Swapping residues in a minibinder for a Bacteroidota protein-tyrosine-phosphatase

The starting design is a 68-residue minibinder with three helices, set against a protein-tyrosine-phosphatase from Bacteroidota.

Starting design: MTREEMFRILEAAREEVGKLTPGNEYQLELLKEGVSLEDVYRRTSEFRRRSKAELDRELEREEGRHRR

Target: MNVLFVCLGNVCRSPIAEALLKKKYSENGIEFEVDSAGFEPYHINKSPDEKAIRTAKYYGLELTGKSRLFVKADFDRFDKIYGMDTQNIRDIKELARSDEDLKKVDYILNLLEPGKNKTLADPFHTGIENCHVIFKKLDKATDVLVEEVKKSLLV

A model of the two together, with the target as the first chain:
Amino acid sequence: MNVLFVCLGNVCRSPIAEALLKKKYSENGIEFEVDSAGFEPYHINKSPDEKAIRTAKYYGLELTGKSRLFVKADFDRFDKIYGMDTQNIRDIKELARSDEDLKKVDYILNLLEPGKNKTLADPFHTGIENCHVIFKKLDKATDVLVEEVKKSLLV
Amino acid sequence: MTREEMFRILEAAREEVGKLTPGNEYQLELLKEGVSLEDVYRRTSEFRRRSKAELDRELEREEGRHRR
């Protein structure tokens, strides 16, 4: 299952989710594609936010890559597209071309509480404590996702 | 990044999809008016915050109607 994580800036929430799932896929011998994207061109080609980098490093994880915009071709590349908050979901759905595209879209925290549409707030202008909270929630959500993928590959 | 680079990125995205998200449309309008990149970013952030509040209220109403 190829997975895309989306947040506004592609500098905190989605890079963390991407790095978490990449590590978990690798640890389980899973070779599916994982990436992240956003909607804010101001951040294009910037590395992840420094607070996000420090938070991930505290938990033994390296953030890599650079911010990019979500594009409609992402609907073809990925089987699942996870947004972090209501704005992300609206922006992704605005660019969807069909009901098949829409079916790929969900809130990341619905992995933990299906159907609740709970959101991860943007930590960009907040203290590092919020980055730790975000990291822990994404860690749990990506654990659920990996287990779903493992079940689909095994009997 | 320059104002011209951001303008080209947004125009290319619009050509590829046929439209932009509301926030990106707002950015394009500000760039055409000569607004600095820092002010484009700041004003778009404000625009998105107001739009998010409106969307959240709309989704709450829809969720209440469809939870039966």

The binder's first helix lies against target Pro41, Tyr42 and Ile44 and reaches Lys72. The following loop meets target Phe39, Asp91, Glu94 and Leu95, and the second helix hydrogen bonds to Phe39 and Glu40. The third helix runs from target Tyr42 and His43, past Glu40, to Asp85, Thr86 and Arg90.

All structures and binding effects here are computed, and would take experiments to confirm. Each step makes a swap in the best design so far, called the reference, and is compared with it.

Step 1. Q: What does phenylalanine in place of Leu10 do in the binder's first helix? A: It is strongly disfavored by the calculation. Leucine rests against target Pro41, whereas the variant cannot be placed on the target with confidence. The ring may be too bulky for this spot, though there are no reliable new contacts to show it. Leu10 stays.

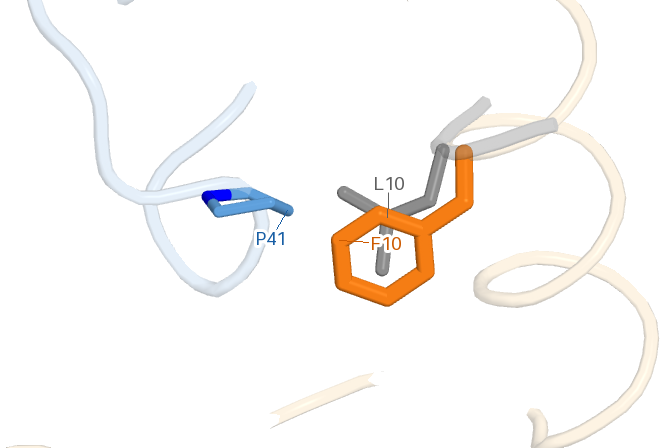
Phenylalanine (orange) in place of binder Leu10 (gray), with target Pro41 (blue). Each close-up shows one of several predicted models, with close polar atoms joined by dashes; some don't hold up in repeat predictions, and the text doesn't count them.

Step 2. Q: How does isoleucine in place of Lys52 fare in the binder's third helix? A: Predicted affinity is about the same. Lysine lies against target Asp85, while isoleucine leans on Thr86 and Gln87, and binder Arg48 also gains contact with target Gln87. The new packing seems to be an even trade for the old, and the reference keeps lysine.

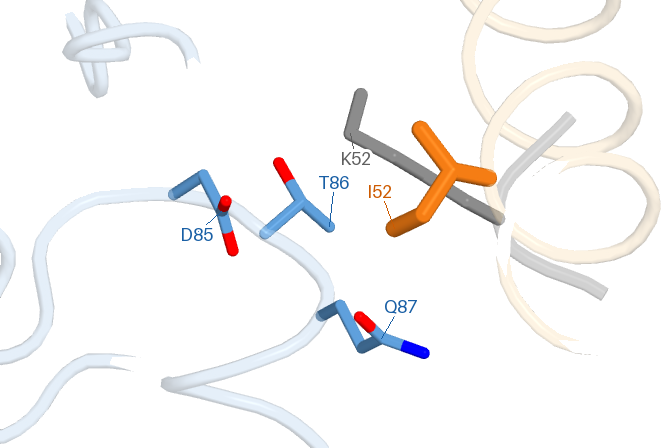
Isoleucine in place of binder Lys52, with target Asp85, Thr86 and Gln87.

Step 3. Q: What happens with phenylalanine in place of Arg48, a turn earlier in that helix? A: The variant is far inferior by the score. Arginine touches target Leu8, hydrogen bonds to the Phe39 backbone and forms a salt bridge with Glu40. Phenylalanine has neither a charge nor a side-chain hydrogen bond donor, which may be why the variant has no dependable binding arrangement. Arg48 remains.

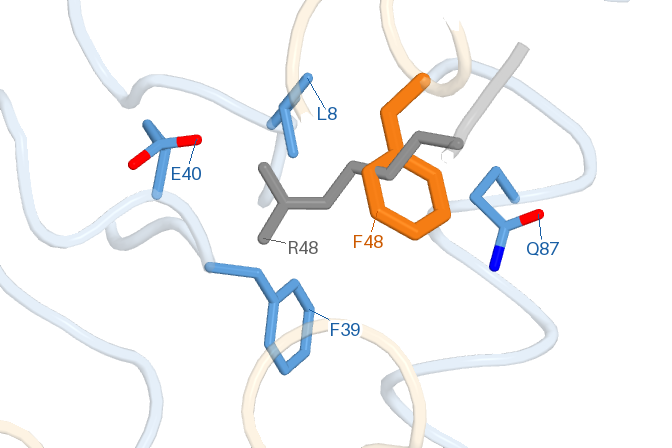
Phenylalanine in place of binder Arg48, with target Leu8, Phe39, Glu40 and Gln87.

Step 4. Q: What follows from aspartate in place of Ser51 in the binder's third helix? A: Predicted affinity is much higher. Serine only grazes target Gln87 and Arg90, but aspartate hydrogen bonds to Gln87 and forms a salt bridge with Arg90. Elsewhere, binder Val17 now meets target Leu95, binder Pro22 meets target Arg90, and the backbone of binder Arg48 hydrogen bonds to target Gln87. A carboxylate complements both an amide donor and a positive charge, which probably secures this part of the helix. This design becomes the reference.

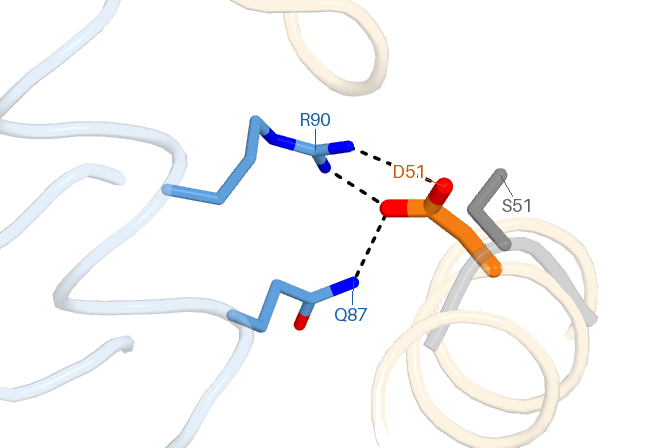
Aspartate in place of binder Ser51, with target Gln87 and Arg90.

Step 5. Q: What is the effect of glycine in place of binder Arg48? A: It is predicted to be very harmful. In the reference, arginine engages target Leu8, Phe39, Glu40 and Gln87; with glycine, the binder's placement becomes uncertain. Glycine can loosen a helix, but since phenylalanine also fares badly, losing arginine's charge and hydrogen bonding is the likelier shared cause. The swap is dropped.

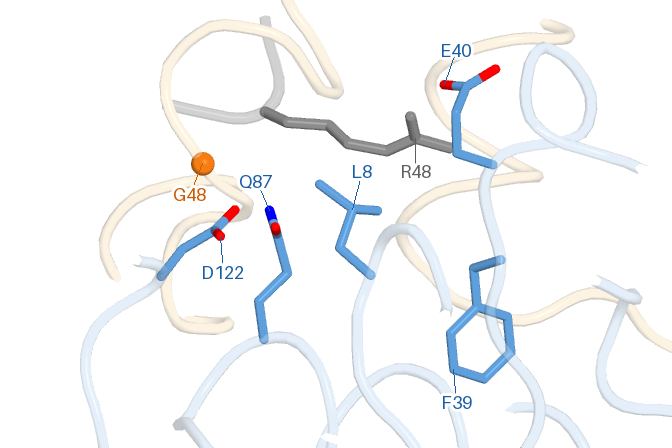
Glycine in place of binder Arg48, overlaid on the earlier design's pose, with target Leu8, Phe39, Glu40, Gln87 and Asp122.

Step 6. Q: How does serine in place of Asp56, further along the binder's third helix, compare? A: It is inferior by the score. Aspartate hydrogen bonds to target Thr86, which the shorter serine scarcely reaches. Binder Thr21 also loses contact with target Leu95. A new salt bridge between binder Lys52 and target Asp85 apparently does not make up for these losses, so Asp56 is kept.

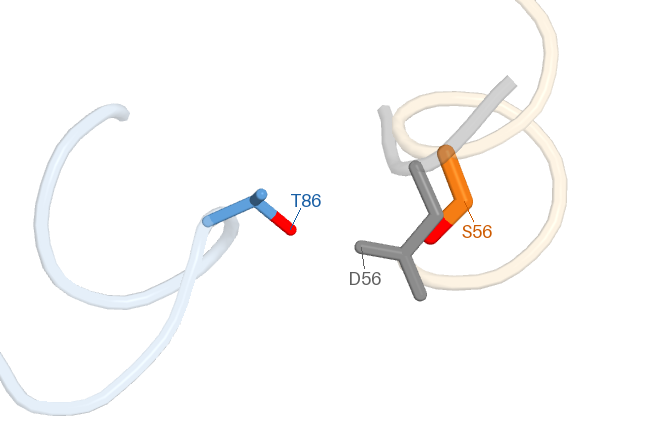
Serine in place of binder Asp56, with target Thr86.

Step 7. Q: What about glutamate in place of Leu59, late in the same helix? A: The swap is predicted to be harmless, with no clear gain. Leucine sits against target Thr86 and Asn117, and glutamate exchanges that packing for a hydrogen bond to Asn117. These polar target residues seem to accept either kind of contact. The reference is unchanged.

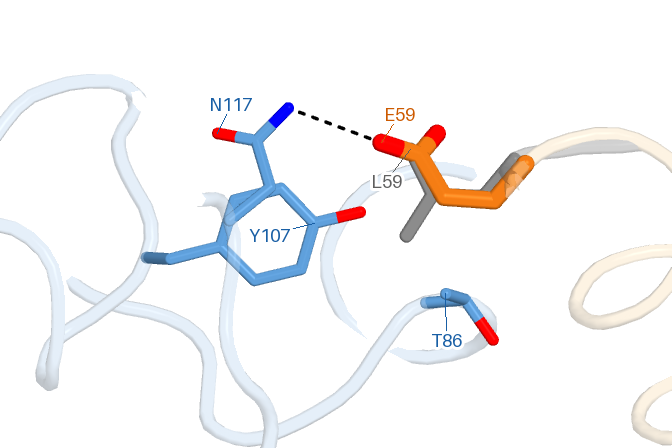
Glutamate in place of binder Leu59, with target Thr86, Tyr107 and Asn117.

Step 8. Q: What does proline in place of Tyr41 do early in the binder's third helix? A: Predicted affinity is lower. Tyrosine lies across target Glu40, Tyr42 and His43 and hydrogen bonds to His43, while proline makes no lasting contact. Binder Met1 and Ile9 also lose target Ile44, and binder Met6 loses target Pro41. Removing the ring and its hydroxyl probably matters, and proline may distort the helix as well. Tyrosine stays.

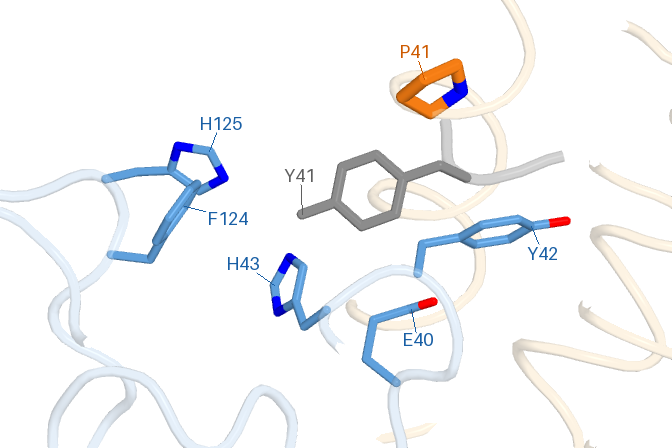
Proline in place of binder Tyr41, with target Glu40, Tyr42, His43, Phe124 and His125.

Step 9. Q: How does asparagine in place of binder Lys52 fare? A: The calculation strongly disfavors it. Lysine in this reference lies along target Asp85 and Gln87. Asparagine touches Gln87 and hydrogen bonds to its backbone, but binder Asp56 and Leu59 both lose their hold on target Thr86. Since isoleucine is tolerated in step 2, lost charge is an unlikely explanation; the short polar side chain may instead shift the helix away from Thr86. Lys52 is retained.

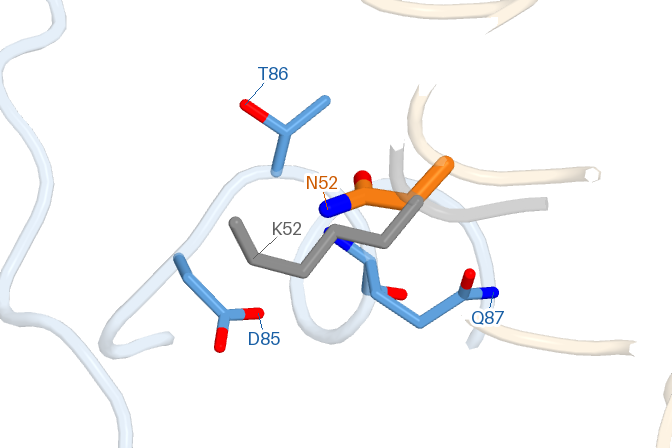
Asparagine in place of binder Lys52, with target Asp85, Thr86 and Gln87.

Step 10. Q: What comes of histidine in place of Glu16 in the binder's first helix? A: It is predicted to be harmful. Glutamate rests on target Lys72 and hydrogen bonds to it through the binder backbone. Histidine has no persistent target contact, and binder Val17 parts from target Leu95. A negative charge near the lysine may help hold this end of the helix down. The reference keeps Glu16.

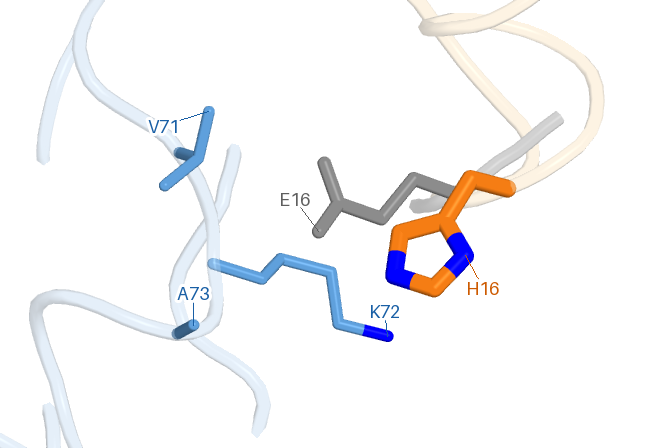
Histidine in place of binder Glu16, with target Val71, Lys72 and Ala73.

Step 11. Q: And aspartate in place of binder Glu16? A: The two are about level by the score. Aspartate gives up the packing against target Lys72 but keeps the hydrogen bond from its own backbone and adds one to the lysine's backbone. Together with step 10, this suggests that charge matters more than length here. The swap is not carried forward.

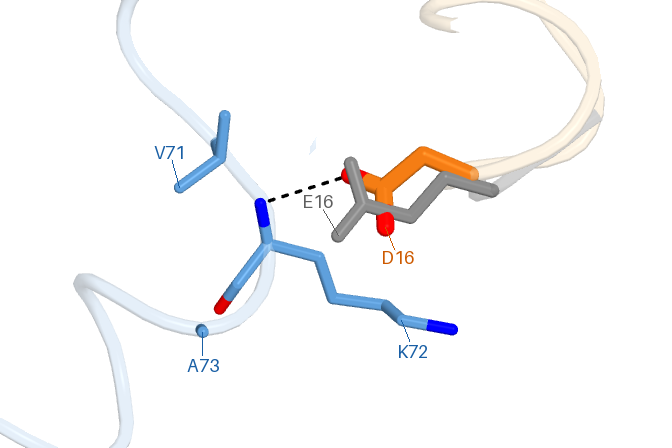
Aspartate in place of binder Glu16, with target Val71, Lys72 and Ala73.

Step 12. Q: What happens with phenylalanine in place of Val17, the next binder residue? A: It is favored by the calculation. Valine in the reference touches only target Leu95, whereas the ring spans Phe70, Val71, Lys72 and Leu95. Binder Glu16 now hydrogen bonds to the backbone of target Lys72 and loses the bond made through its own backbone. Fuller coverage of a largely hydrophobic patch is the likely benefit. The design with Phe17 and Asp51 becomes the reference.

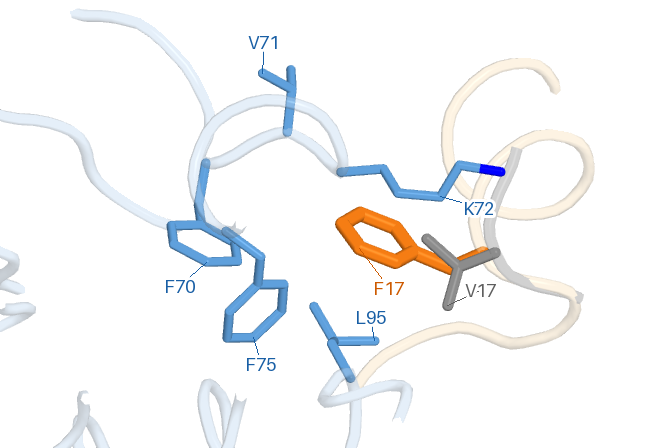
Phenylalanine in place of binder Val17, with target Phe70, Val71, Lys72, Phe75 and Leu95.

Step 13. Q: What does tyrosine in place of Thr21 do in the loop after the binder's first helix? A: Predicted affinity is much lower. Tyrosine keeps threonine's contacts with target Phe39, Asp91 and Leu95 and adds a hydrogen bond to the Asp91 backbone, while binder Lys19 gains a salt bridge with target Glu94. However, binder Phe17, Pro22 and Arg48 lose their packing against target Phe70, Arg90 and Gln87, respectively. The large ring may wedge the neighboring surfaces apart. Thr21 stays.

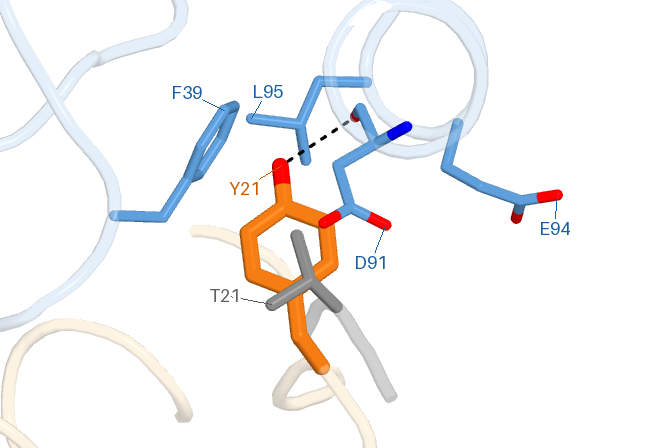
Tyrosine in place of binder Thr21, with target Phe39, Asp91, Glu94 and Leu95.

Step 14. Q: How does glutamate in place of Leu59 fare now that the binder carries Phe17? A: Predicted affinity is again essentially unchanged. A hydrogen bond to target Asn117 replaces leucine's packing against Thr86 and Asn117, and this time binder Arg48 also loses its packing against target Gln87. The exchange still seems balanced, and Leu59 remains.

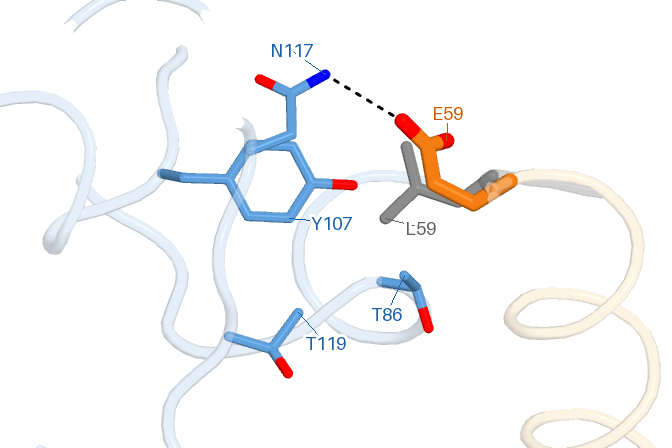
Glutamate in place of binder Leu59, with target Thr86, Tyr107, Asn117 and Thr119.

Step 15. Q: What is the effect of leucine in place of binder Lys52? A: The calculation has no clear preference. Leucine lies against target Asp85 and Gln87, just as lysine does. With isoleucine also tolerated and asparagine disfavored, lysine's hydrocarbon stretch appears to be its useful part. The reference stands.

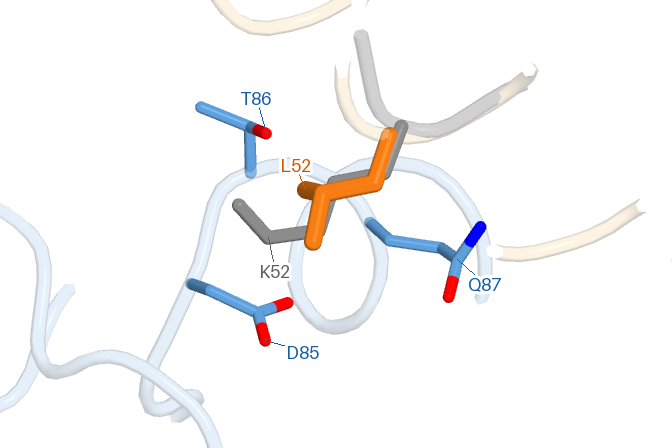
Leucine in place of binder Lys52, with target Asp85, Thr86 and Gln87.

Step 16. Q: How does valine in place of binder Thr21 compare? A: It is predicted to be neutral. Valine has nearly threonine's shape and touches the same target residues, Phe39, Asp91 and Leu95. Elsewhere, binder Glu38 gains a hydrogen bond to target Tyr42. Set beside the tyrosine result, this suggests that compact size matters more here than a hydroxyl. Threonine is kept.

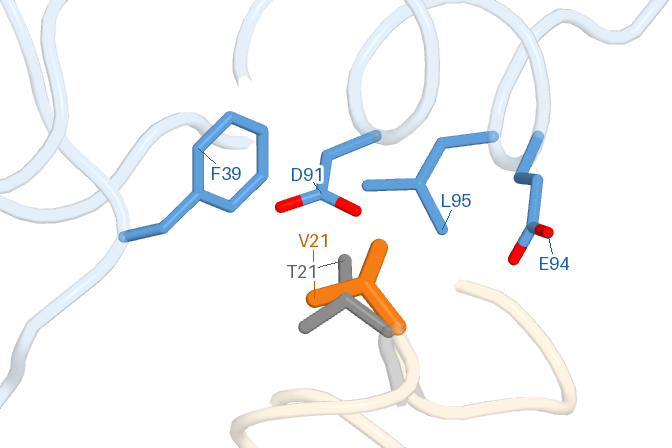
Valine in place of binder Thr21, with target Phe39, Asp91, Glu94 and Leu95.

The best design overall carries aspartate in place of Ser51 and phenylalanine in place of Val17. It is far superior to the start by the score, and its interface is predicted with confidence.

Final design: MTREEMFRILEAAREEFGKLTPGNEYQLELLKEGVSLEDVYRRTSEFRRRDKAELDRELEREEGRHRR

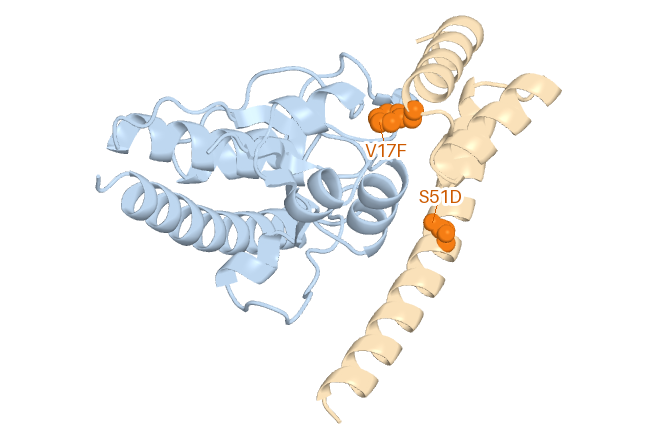
The whole final complex, with the target in pale blue, the binder in pale orange, and binder Phe17 and Asp51 as orange spheres.

Against this target, the predictions favor a third helix with well-matched polar side chains: arginine at binder position 48 for target Glu40 and the Phe39 backbone, aspartate at 51 for target Gln87 and Arg90, and aspartate at 56 for target Thr86. Tyrosine at binder position 41 suits target Glu40, Tyr42 and His43. In the first helix, they favor leucine at 10 against target Pro41, an acidic residue at 16 beside target Lys72, and phenylalanine at 17 over target Phe70, Val71 and Leu95. Binder position 21 takes a compact threonine or valine, 52 takes lysine, leucine or isoleucine, and 59 accepts leucine or glutamate.

In the binder, the predictions argue against bulky rings at 10 and 21, histidine at 16, proline at 41, asparagine at 52, serine at 56 and giving up Arg48. They favor new contacts that leave the surrounding interface intact, since an added hydrogen bond can come at the price of packing elsewhere.